Designing a minibinder against a Nocardiopsis cell division permease

A glutamate stands out at this binding site, bringing a negative charge to a strand surface that also presents valines, a tyrosine and an arginine. It belongs to the target, the cell division transport system permease protein from Nocardiopsis, whose sequence here may be a single domain. All structures, and all gains, losses and neutral effects described below, are computed estimates rather than measurements.

Target sequence: MPLPRTLTALTAAPLLLVSATGCGLIPVQHSKELTVVMCAEESTEPVCVENGPATEEEREAVEELLDQTAEVVVYRFLTEGEVFDELTGQGESAEDLRPGDFASRYVIELQESEQREELASALSEQCGVGEVFFTEDPADPDVAFPGSAQGC

Starting minibinder, 90 residues: SNNIELNIKIGEQVFHLQLSEVSEEDLKELERLVNEFKRTGDMKVFEQLVQLFMKLFKDQGQELILPDMSEEALIKNFIWTGEIVLKEAQ

Predicted starting complex, target first:
Amino acid sequence: MPLPRTLTALTAAPLLLVSATGCGLIPVQHSKELTVVMCAEESTEPVCVENGPATEEEREAVEELLDQTAEVVVYRFLTEGEVFDELTGQGESAEDLRPGDFASRYVIELQESEQREELASALSEQCGVGEVFFTEDPADPDVAFPGSAQGC
Amino acid sequence: SNNIELNIKIGEQVFHLQLSEVSEEDLKELERLVNEFKRTGDMKVFEQLVQLFMKLFKDQGQELILPDMSEEALIKNFIWTGEIVLKEAQ
Repeated sequence: MPLPRTLTALTAAPLLLVSATGCGLIPVQHSKELTVVMCAEESTEPVCVENGPATEEEREAVEELLDQTAEVVVYRFLTEGEVFDELTGQGESAEDLRPGDFASRYVIELQESEQREELASALSEQCGVGEVFFTEDPADPDVAFPGSAQGC
Repeated sequence: SNNIELNIKIGEQVFHLQLSEVSEEDLKELERLVNEFKRTGDMKVFEQLVQLFMKLFKDQGQELILPDMSEEALIKNFIWTGEIVLKEAQ
């Protein structure tokens, strides 16, 4: 026989805050941002040395891929001058920058950080791309997709 | 750097927002609405945020048509986009 159930029979249940003994459970917040560095004439990445600087058509193909990727929320393109200005505005000495350090790039914001790896792999295979990396986040100790593109 | 163009994706639509053309008044309103929604979860505030984005795009000759997305997906997209716009406008 099923017994009736009532919500009013709570007589001795103290509502205590549970002490968090698992204090190491603060979630690691990974950046949702990745950067795609285009090949420049001065780039030292093997694919850039072999193939030369990215063409306008190669840039447009990267933008088309980003436009077709549903997980991309916002992206922007930075010219070499804009990259240089950002680096020097952040305290980098202009004398410490080498010509390939400020190659033009896309900065891409995704819906979720877990989506960066698949997109980064696809971008790494695009013509004209020299480097793809996850933008470093202080809470993200592992940069999971370093660096040189695979080439087209 | 003040001529930053953001390529904003909402559903399958792509919008081009020139930050230098966004008024200071609209940036302050964007900041207010994003912060107030994050604090309260008030859907009326979210509706105002969507209307602000419609205005931002319309001011630049673009028409935002709300995609067929879940309410949760729309909230995540517009709040995240708003945070990115505010970050890049500084």

In the starting model, the binder's first strand pairs with a target strand, through backbone hydrogen bonds from binder N7 and K9 to target Y75 and V73. The binder's third helix lies across target V73, V74 and the glutamate, E109. Every replacement is in the binder, and each mutant is made from, and compared with, the best design so far.

1. Replacing K with L at position 87 greatly reduces predicted binding. This third-helix lysine forms salt bridges with target E33 and E109, whereas the mutant cannot be placed reliably on the target. Leucine has no charge to offer these carboxylates, which probably explains the loss.

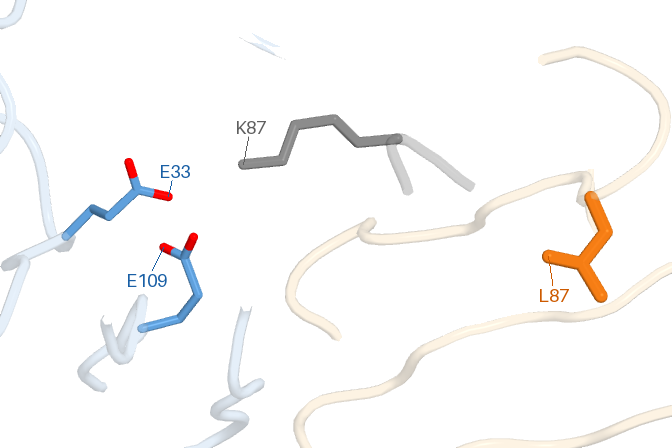
K to L at position 87, with the old side chain in gray, the new one in orange, and target E33 and E109 in blue. Throughout, dashed lines are the polar contacts of just the one model drawn; only those that persist from model to model count as bonds in the text.

2. With E to D at position 5 and N to Q at position 7, predicted affinity falls sharply. On the first strand, binder E5 only grazes target Y75 and R76, while N7 rests against Y75 and hydrogen-bonds to its backbone. The mutant has no dependable binding arrangement. The longer glutamine may misplace its amide, but the two replacements cannot be judged separately.

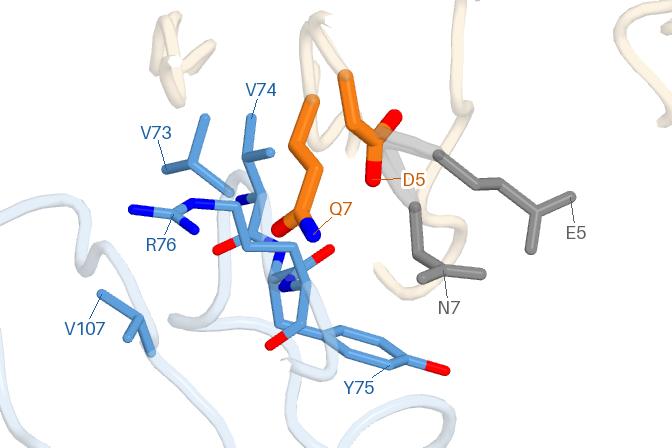
E to D at position 5 and N to Q at position 7, near target V73, V74, Y75, R76 and V107.

3. K to H at position 76 is predicted to be harmful. The lysine reaches from the third helix to form a salt bridge with target E112. Histidine, shorter and mostly neutral, keeps no lasting contact, and the binder shifts. Losing the bridge with nothing in return is a plausible cause.

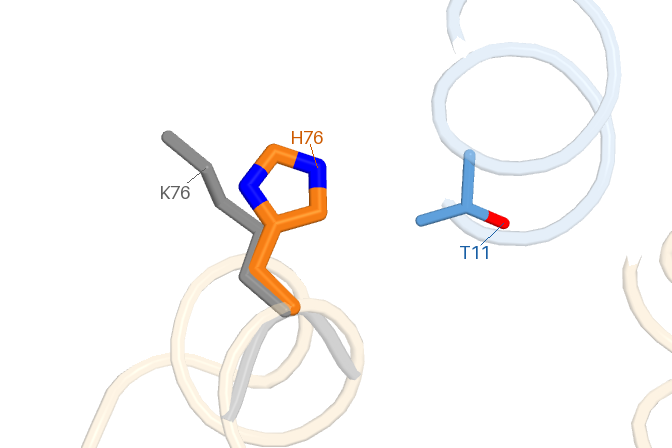
K to H at position 76, with target T11.

4. The mutant with N to V at position 7 and W to I at position 80 is far inferior by the score. Binder W80, on the third helix, lies against target K32, V73 and E109 and hydrogen-bonds to the backbone of L110. Neither new side chain can donate a hydrogen bond as the old ones can, and no convincing complex emerges. Either replacement, or both, could be responsible.

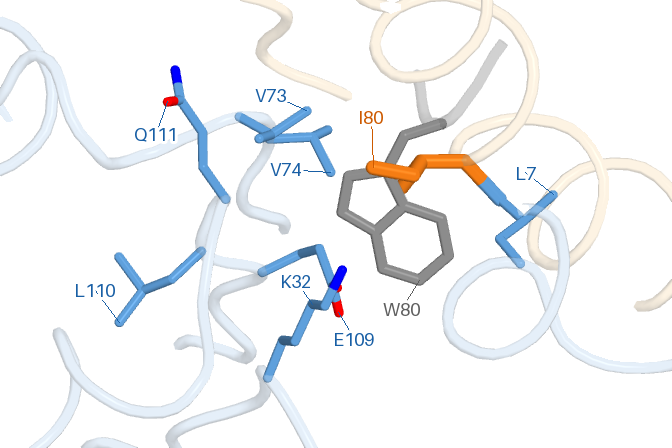
W to I at position 80, among target residues including K32, V73, E109 and L110.

5. Combining I to L at position 8 with K to S at position 87 strongly reduces predicted binding. Binder I8, on the first strand, sits against target V74, but the mutant's placement is uncertain. Losing the lysine's salt bridges may be enough, as in the first mutant, so the effect of leucine remains unknown.

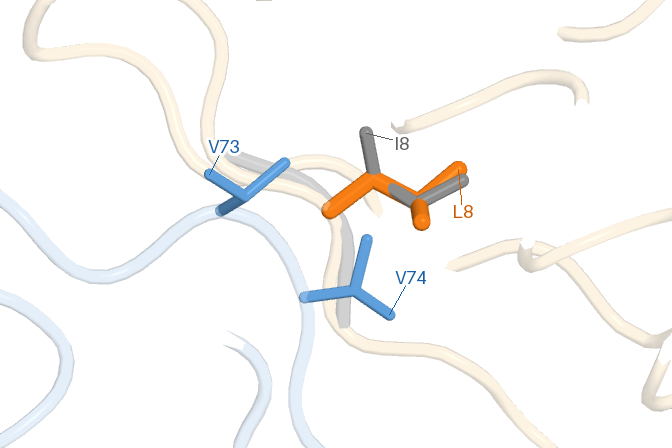
I to L at position 8, beside target V73 and V74.

6. Changing N to R at position 7 makes predicted affinity fall. Arginine keeps the strand pairing and packing with target Y75 and adds a salt bridge with target E63. Asparagine's extra hydrogen bond to the Y75 backbone gives way to a different bond with that residue, and the binder moves. These contacts do not clearly explain the decline, but they show that a new salt bridge guarantees no gain.

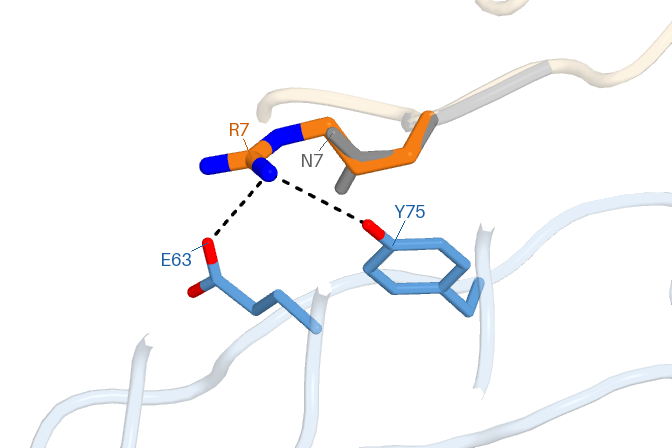
N to R at position 7, with target E63 and Y75.

7. I to F at position 8 is predicted to be very harmful. The isoleucine meets target V74 from within the paired strand, and with phenylalanine the model finds no trustworthy fit. A rigid aromatic ring may be too bulky where the two backbones must stay close.

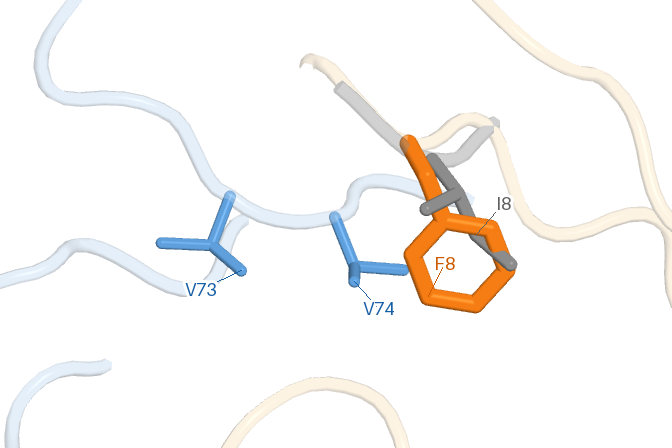
I to F at position 8, next to target V73 and V74.

8. After I to N at position 4 and I to M at position 84, predicted binding is much reduced. Binder I4, in a loop, brushes target R76, while asparagine makes no stable contact. On the third helix, methionine still touches target V74 and E109. However, the binder shifts, and its W80 gains target Q111 but loses K32 and the hydrogen bond to L110. That indirect loss may matter, though it cannot be assigned to either replacement.

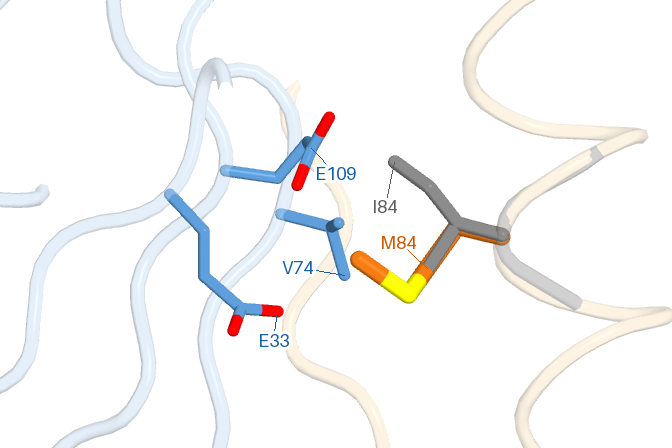
I to M at position 84, with target E33, V74 and E109.

9. With E to Y at position 88, predicted affinity rises sharply. The original glutamate, on the third helix, forms a salt bridge with target R76 but also sits near the negative target E109. Tyrosine still lies against R76 and hydrogen-bonds to E109. The binder resettles, bringing its I4 against target R76 and its W80 against target Q111. Exchanging repulsion for a hydrogen bond apparently outweighs the lost salt bridge. This mutant becomes the best design so far.

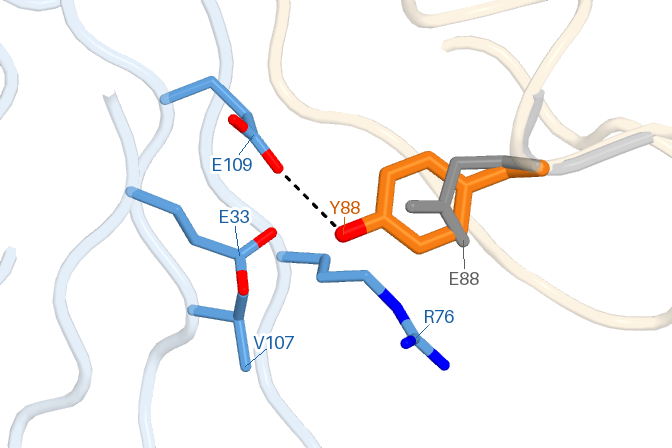
E to Y at position 88, with target E33, R76, V107 and E109.

10. K to R at position 38 leaves predicted binding essentially unchanged. Neither side chain holds a contact with the target from this first-helix position, which probably explains the neutral result despite a shift in the binder's placement. The replacement is not kept.

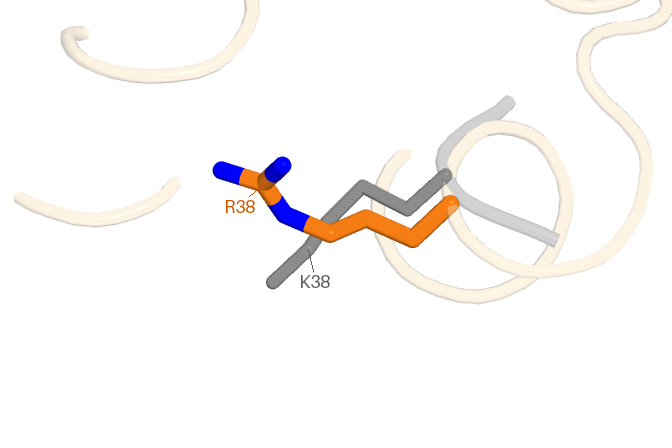
K to R at position 38, with no target residue close enough to draw.

11. L to F at position 74 is predicted to be harmless, with no clear gain. Although the position is on the third helix, neither residue engages the target consistently, so the larger hydrophobic surface seems to go unused. Leucine stays.

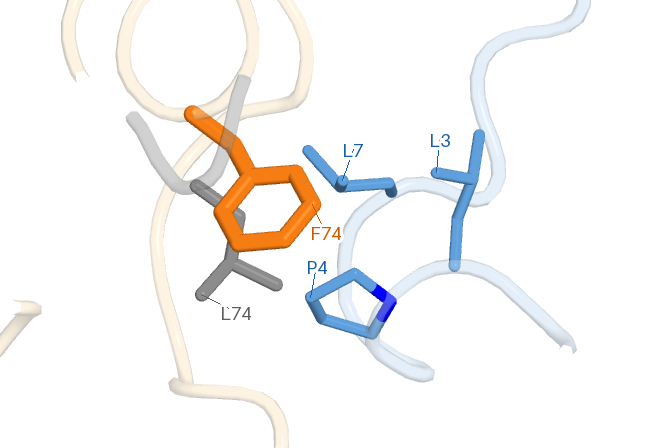
L to F at position 74, with target L3, P4 and L7.

12. The mutant with N to M at position 7 and W to R at position 80 is superior by the score. Methionine preserves the strand pairing with target Y75 and lies against Y75 and R76, though it lacks asparagine's extra hydrogen bond. Arginine retains tryptophan's contacts with target K32, V73, Q111 and the L110 backbone, and adds a salt bridge with E109, at the price of approaching the positive K32. As the binder shifts, its Y88 settles against target E109 and its K76 loses the bridge to target E112. Added packing and charge pairing may both help, but neither replacement is tested alone. Both are carried forward with Y88.

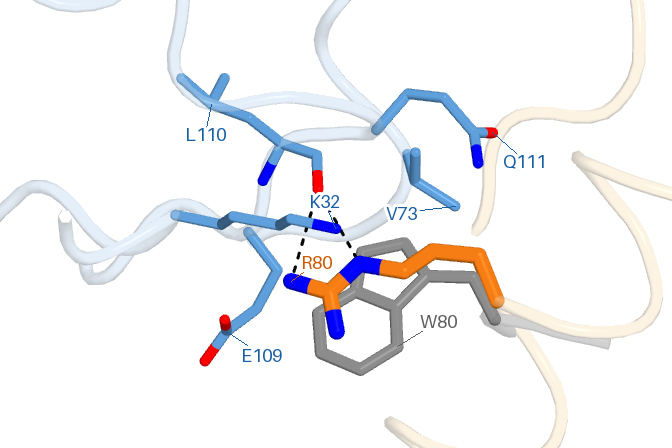
W to R at position 80, with target K32, V73, E109, L110 and Q111.

13. With T to I at position 81, predicted affinity stays about level. On the third helix, threonine only skims target V73, whereas isoleucine presses against it. Binder K9 gains contacts with target V72 and V73 but stops packing against L66, and binder V14 leaves target D67. The gains and losses may cancel, and threonine is retained.

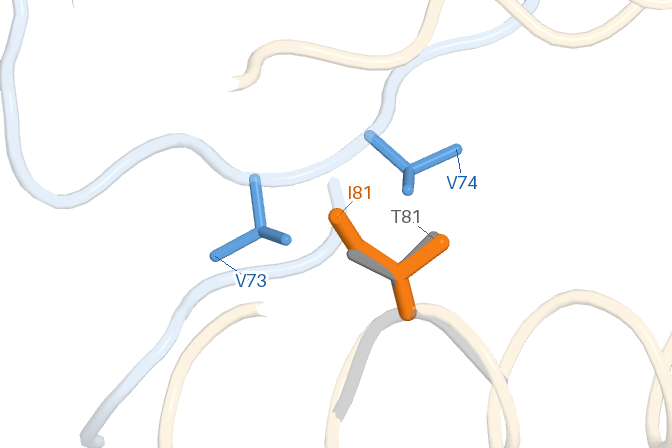
T to I at position 81, beside target V73 and V74.

14. Changing R to D at position 80 reduces predicted binding. Aspartate touches only target V73, giving up the salt bridge with E109, the hydrogen bond to L110 and the packing against K32 and Q111. The binder moves, its K76 nearing the like charge of target K32 and its I4 leaving target R76. Aspartate is probably too short and unfavorably charged for this spot, so arginine stays.

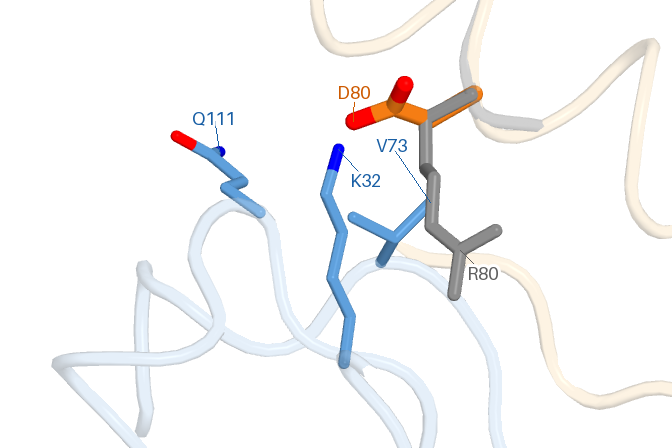
R to D at position 80, with target K32, V73 and Q111.

15. Together, N to R at position 77 and I to V at position 84 are predicted to be very harmful. On the third helix, binder N77 has only a glancing contact with target V73 and Q111, while I84 covers V73, V74 and E109. The mutant has no reliable placement. Valine may underfill the patch, or arginine may crowd it, and neither is adopted.

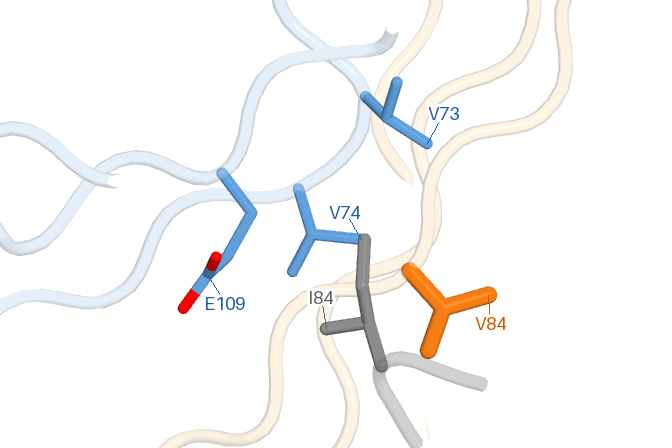
I to V at position 84, with target V73, V74 and E109.

The best design overall is mutant 12, whose predicted binding is greatly improved over the start and whose interface is modelled with confidence. It carries N to M at position 7, W to R at position 80 and E to Y at position 88.

Final sequence: SNNIELMIKIGEQVFHLQLSEVSEEDLKELERLVNEFKRTGDMKVFEQLVQLFMKLFKDQGQELILPDMSEEALIKNFIRTGEIVLKYAQ

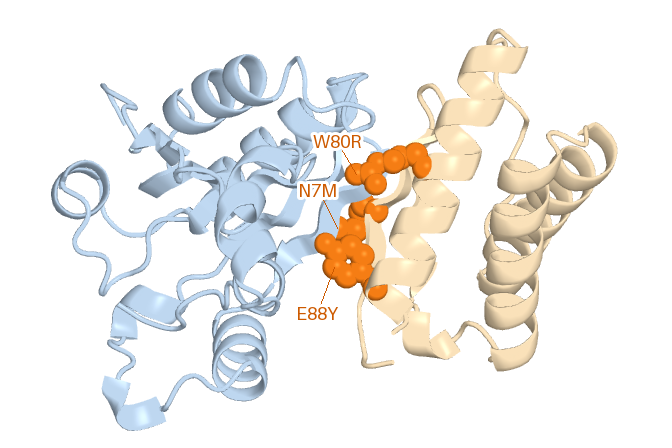
The final complex, with the target in pale blue, the binder in pale orange and the side chains that differ from the start as orange spheres.

Against this target, the predictions favor a paired strand supported by a helix. Binder positions 7 and 9 supply backbone hydrogen bonds to target Y75 and V73, and binder K9 also bonds to the backbone of target L66, D67 and T69. Hydrophobic side chains at binder positions 4, 6, 7, 8 and 84 cover the target stretch from V73 to R76. Isoleucine remains the best-supported choice at 8 and 84, although alternatives at 84 appear only in double mutants.

Around target E109, the predictions favor long hydrogen-bond donors on the binder: lysine at 87, tyrosine at 88 and, in the company of M7, arginine at 80, which also reaches the backbone of target L110. They argue against acidic residues at binder positions 80 and 88, removal of the lysine at 76 or 87, phenylalanine at 8 and arginine at 7.